# Binding a helical face of a bacterial heavy metal transporter

A methionine near the C-terminus of the target, a bacterial heavy metal transporter, offered a long, flexible, nonpolar side chain for a binder to gather around. The starting design was a 65-residue minibinder with two helices.

Target sequence: MKIEVENIKCGGCASSIRKGLLQVEGVTDAEVDVEGGAVDIEAPDSAREAVAAKLASMGYPEVGSVSGLRSASAKAKSFASCAVGRMSGE

Starting binder: SNYSKEEKERAKREIIMYMYYEIHEAIYEYAKKNPGKSDEEIRRKARELYEETRDAAEEIFAEIN

A model of the two together, with the target as the first chain:
Amino acid sequence: MKIEVENIKCGGCASSIRKGLLQVEGVTDAEVDVEGGAVDIEAPDSAREAVAAKLASMGYPEVGSVSGLRSASAKAKSFASCAVGRMSGE
Amino acid sequence: SNYSKEEKERAKREIIMYMYYEIHEAIYEYAKKNPGKSDEEIRRKARELYEETRDAAEEIFAEIN
Repeated sequence: MKIEVENIKCGGCASSIRKGLLQVEGVTDAEVDVEGGAVDIEAPDSAREAVAAKLASMGYPEVGSVSGLRSASAKAKSFASCAVGRMSGE
Repeated sequence: SNYSKEEKERAKREIIMYMYYEIHEAIYEYAKKNPGKSDEEIRRKARELYEETRDAAEEIFAEIN
């Protein structure tokens, strides 16, 4: 499945997203397209809701799913996710 | 990748400050777009958003400690 999301900026975000999605039941692989702002997930279709919820909790909500204040909150969460990815990377 | 505990804690504090700034700007814009909302309603919404976002960020940070 492919999900277009907000707030992906760099490799740190990609690292955090991959690690987070691999924790979701049924997900066997995830690839992040930083330039395209999308994630390609290897998982059954029944996992879509759980995948989208995990992404949103990390600050990467599906495009069109948030607005206004919730969008600002999501952007803020993505700062934390990006920082974790950078500090955990090598 | 060899970040000290102090460096991680400083980075977390900086990110939390950036988050408060982002939310403050969004609340300010929300208030401007909703002039019929009372000050109390605006403050309640701001408090709820700050608390939810801060708690979520702390959970995210826990993954590296």

All structures and binding outcomes described here were computed, and none was measured.

That methionine, M87, met binder residues Y3, K8, A11 and I64. The site ran back along the target's helix, past A80, F79, K77, A76 and S73, to L69. Each round made one or more swaps in the parent sequence, the best binder up to that point.

## The M87 end and the neighboring helix

Round 1 swapped I to L at position 15 and I to Y at position 64. This variant was predicted to engage the target less strongly than the parent sequence did. L15 kept target F79 and A80 but lost A83. Y64 kept target V84 and M87, adding S88 and a hydrogen bond to the M87 backbone. Extra contacts did not ensure improvement, though neither swap could be blamed alone.

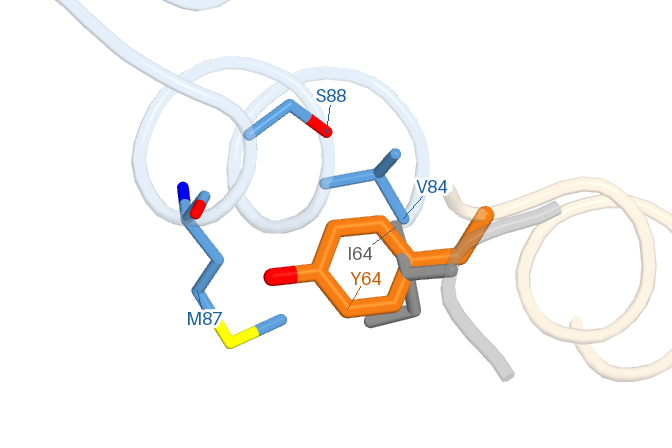
I to Y at position 64, with the old side chain gray, the new one orange, and target V84, M87 and S88 blue. Here and below, any dashes link polar atoms that lie close in one sampled model; only those that persist from model to model count as bonds in the text.

Round 2 swapped K to R at position 32 and I to L at position 60. The pair appeared to leave predicted affinity higher and was carried forward. Position 32 had no lasting target contact either way, while L60 kept target A80 and traded M58 for S81. Among other shifts, binder E63 gained a salt bridge to target K19, and binder E22 lost one to K75. Repacking around position 60 was the likelier cause, but was not isolated.

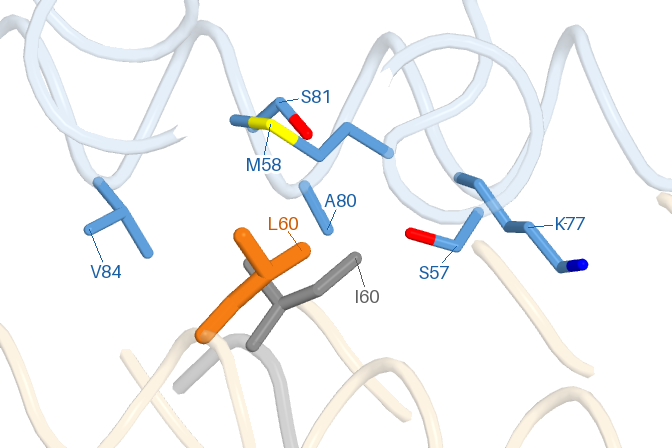
I to L at position 60, beside target M58, A80 and S81.

## The basic patch and the two ends of the site

Round 3, E to A at position 52, was one to drop: modelled binding was far worse. Binder E52 had formed salt bridges with target R70 and K77, and the variant could not be placed reliably. Alanine has neither reach nor charge, so losing that pairing probably explained the result.

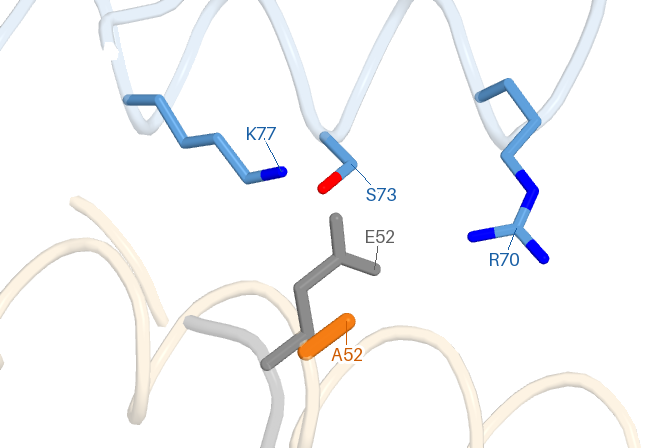
E to A at position 52, near target R70, S73 and K77.

Round 4 swapped Y to W at position 30 and F to V at position 61, and the binder ended up far weaker in prediction. Y30 had rested against target L69, and F61 against V84. The new binding geometry was uncertain, leaving both crowding by tryptophan and lost packing with valine as possibilities.

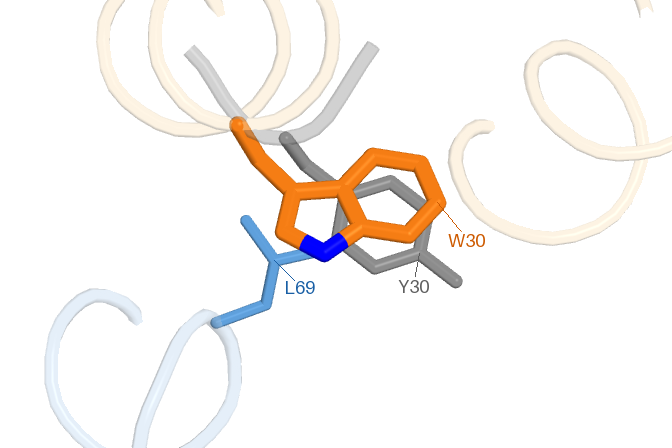
Y to W at position 30, beside target L69.

In round 5, the variant with F in place of Y at position 3 was computed to engage the target far less strongly than the parent sequence. Y3 had lain against target M87. Only a hydroxyl was removed, yet no dependable arrangement emerged, which that packing contact did not explain.

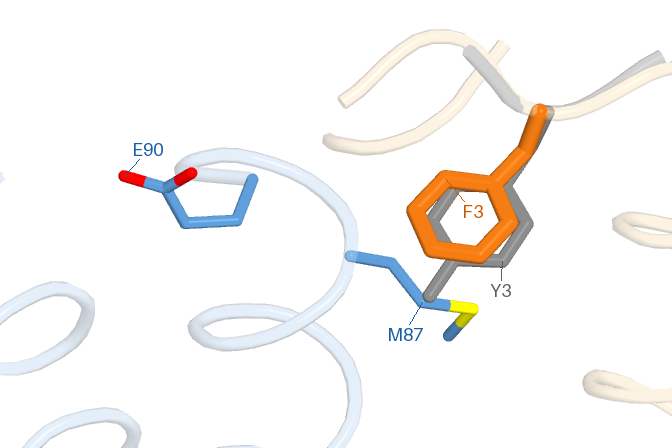
Y to F at position 3, near target M87 and E90.

## The middle of the target helix

Round 6 swapped I to V at position 15 and Y to P at position 18, which seemed to leave expected affinity much lower. I15 had covered target F79, A80 and A83, whereas the shorter valine only grazed F79 and A83. P18 still met F79, but proline lacks a backbone amide hydrogen and may have strained the binder's first helix.

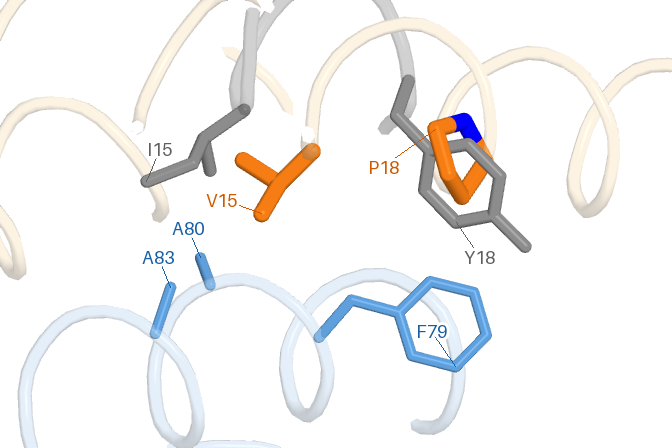
I to V at position 15 and Y to P at position 18, with target F79, A80 and A83.

Round 7, E to Y at both positions 52 and 59, was a discard, with far worse predicted binding. E52 had paired with target R70 and K77, while E59 had only brushed K54. The variant's placement was unresolved, but lost charge at 52 would fit round 3.

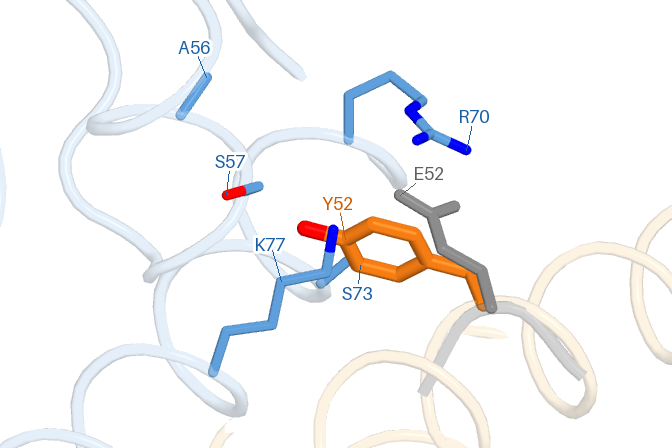
E to Y at position 52, overlaid on the earlier design's pose, near target R70, S73 and K77.

Round 8 swapped A to L at position 57, and the design ended up a stronger predicted binder, becoming the parent sequence. Alanine had made no sustained contact, whereas leucine reached target K77, presumably filling space along the lysine's hydrocarbon stem. Elsewhere, binder Y18 gained target A76, and binder A26 and I27 gained L69, although some contacts lapsed, including binder I15 with A83.

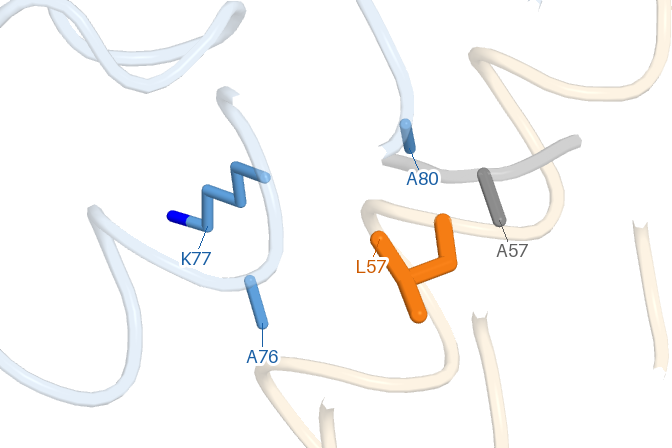
A to L at position 57, facing target A76, K77 and A80.

Round 9 swapped L to I at position 60 and F to L at position 61. This variant was modelled to engage the target more strongly than the parent sequence, and replaced it. I60 kept target K77 and added A80. L61 settled against A80, where phenylalanine had only skimmed A80 and V84. Alanine leaves room for close approach, and this aliphatic pair may have fitted around it better.

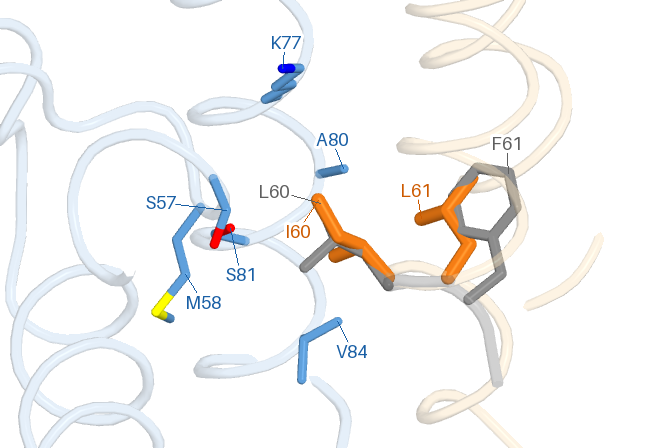
L to I at position 60 and F to L at position 61, with target K77, A80 and V84.

Round 10 swapped M to Y at position 19 and L to F at position 61, apparently leaving computed affinity far lower. M19 had touched target A76, and L61 had touched A80. No trustworthy complex resulted, perhaps because rigid rings over these small residues held the helices apart.

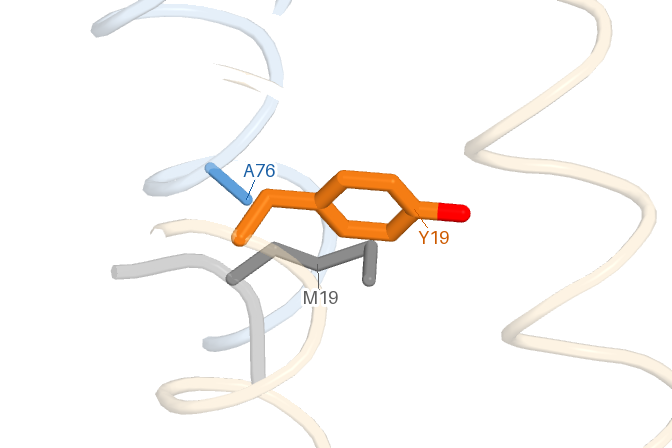
M to Y at position 19, beside target A76.

## The flanks at L69 and M87

Round 11, L to F at position 49, was rejected, as it was predicted to bind far worse. Leucine had contacted target L69, and phenylalanine reached R70 and S73 as well. The added contacts did not explain the loss, though the ring may have intruded on a polar patch.

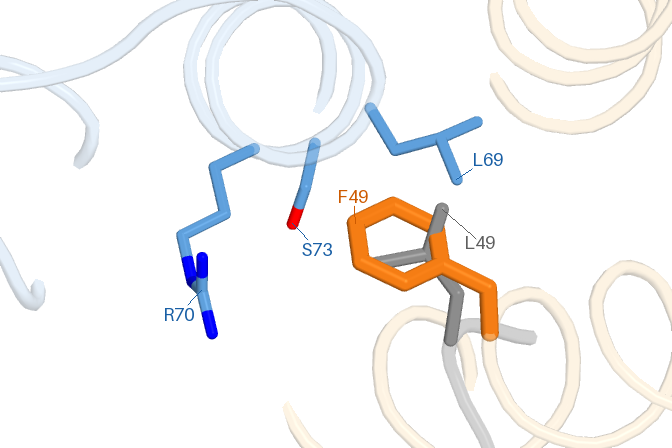
L to F at position 49, with target L69, R70 and S73.

With Y to M at position 3 in round 12, the binder came out much weaker in the model. Its position on the target became uncertain. As in round 5, a nonpolar replacement could not stand in for tyrosine beside target M87, suggesting that the hydroxyl mattered.

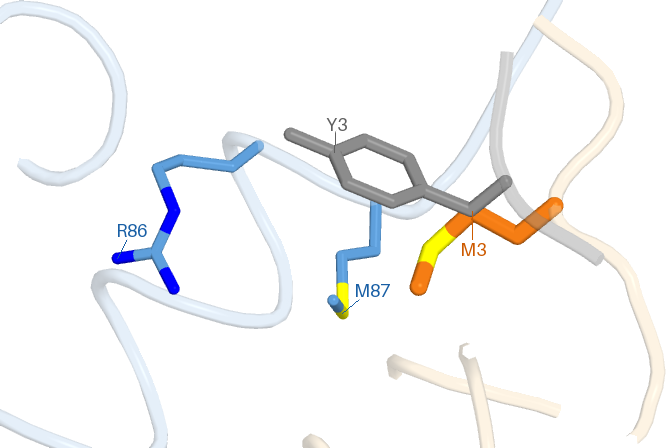
Y to M at position 3, overlaid on the earlier design's pose, near target R86 and M87.

## The surface around A76 and K77

Round 13 swapped L to F at position 57, and the variant was expected to engage the target far less strongly than the parent sequence. L57 had nestled against target A76 and K77. Phenylalanine yielded no convincing placement, plausibly because its ring was too broad for that space.

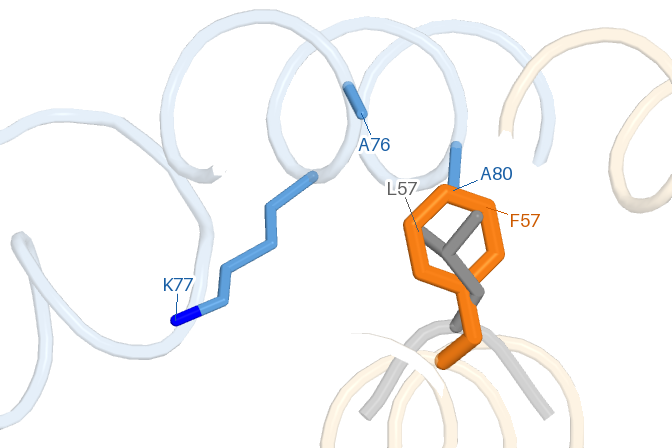
L to F at position 57, facing target A76, K77 and A80.

Round 14 swapped M to V at position 19 and I to A at position 60, which appeared to leave predicted affinity much lower. M19 had reached target A76, and I60 had spanned K77 and A80. Shortening both may have hollowed the interface, though the new contacts could not be established.

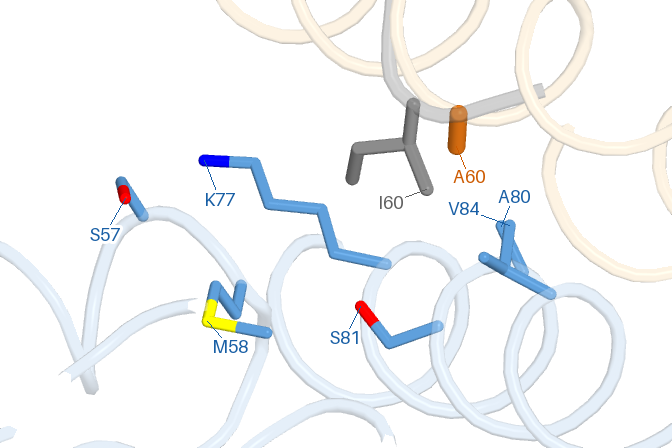
I to A at position 60, overlaid on the earlier design's pose, near target K77, A80 and S81.

Round 15, E to D at position 48 with L to A at position 57, was dropped for far worse computed binding. The variant found no clear orientation. E48 had lacked a stable target contact, so losing leucine against target A76 and K77 was the likelier cause, consistent with round 8.

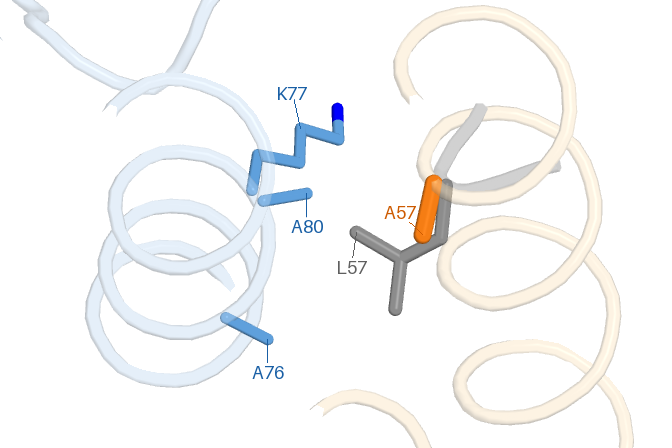
L to A at position 57, facing target A76, K77 and A80.

Round 16 swapped Y to Q at position 18 and E to Q at position 52, and the result was a far weaker predicted binder. Y18 had covered target A76 and F79, and E52 had formed a salt bridge with R70. Glutamine offers neither a ring nor a charge, and either loss could have left the complex so poorly defined.

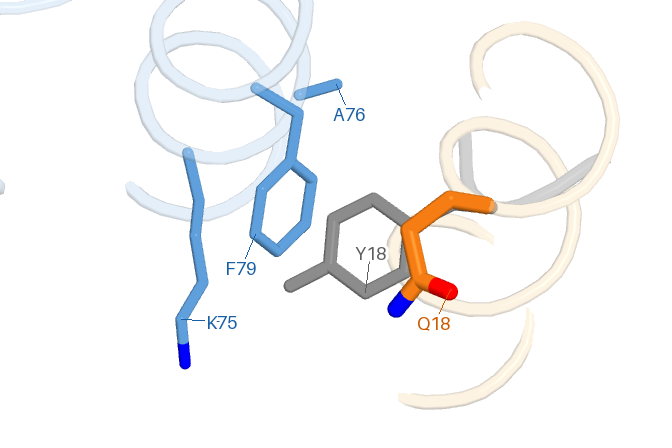
Y to Q at position 18, near target K75, A76 and F79.

## The binder's N-terminus

Round 17 swapped S to Y at position 1, and the variant was predicted to engage the target far less strongly than the parent sequence. Serine had made only glancing contact with target M87 and G89. Tyrosine gave no reliable binding geometry, a result those faint contacts did not explain.

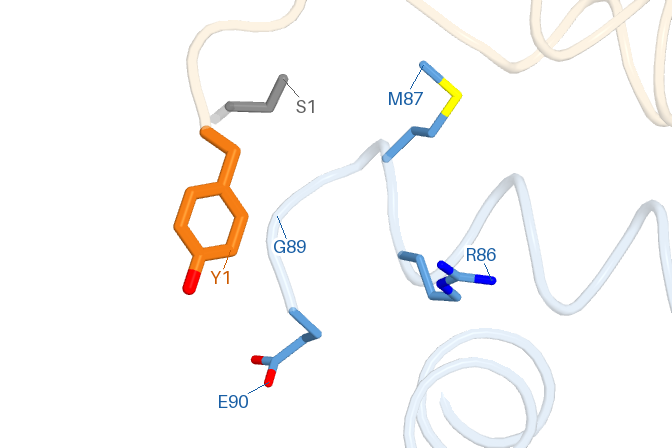
S to Y at position 1, near target M87, G89 and E90.

## The whole interface

The best design was the round 9 variant, which carried K to R at position 32, A to L at position 57 and F to L at position 61, with position 60 back at isoleucine. It was predicted to bind far better than the start, with a confidently modelled interface.

Final binder: SNYSKEEKERAKREIIMYMYYEIHEAIYEYARKNPGKSDEEIRRKARELYEETRDALEEILAEIN

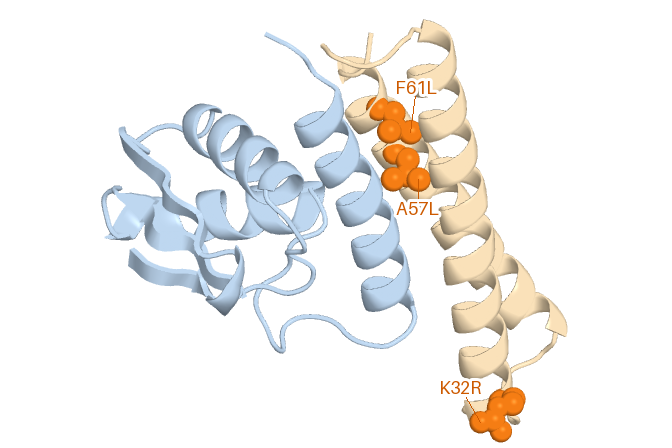
The final complex, with the target pale blue, the binder pale orange, and side chains that differ from the start as orange spheres.

The predictions favored medium-sized aliphatic side chains over target A76, K77 and A80, supplied by binder L57, I60 and L61, with M19 alongside. Binder I15 and Y18 covered target F79. At the ends, binder Y3, A11 and I64 surrounded target M87, while binder A26, I27, Y30, K45 and L49 enclosed target L69. Polar support came from binder E52 pairing with target R70 and binder T53 hydrogen bonding to target S73.

Single swaps gave the clearest preferences: tyrosine at 3, leucine at 49 and 57, and glutamate at 52. The predictions disfavored aromatic rings at 1, 49 and 57. Paired swaps argued, less directly, against proline in the first helix, shortened side chains at 15, 19 and 60, and bulky rings over the target's central alanines.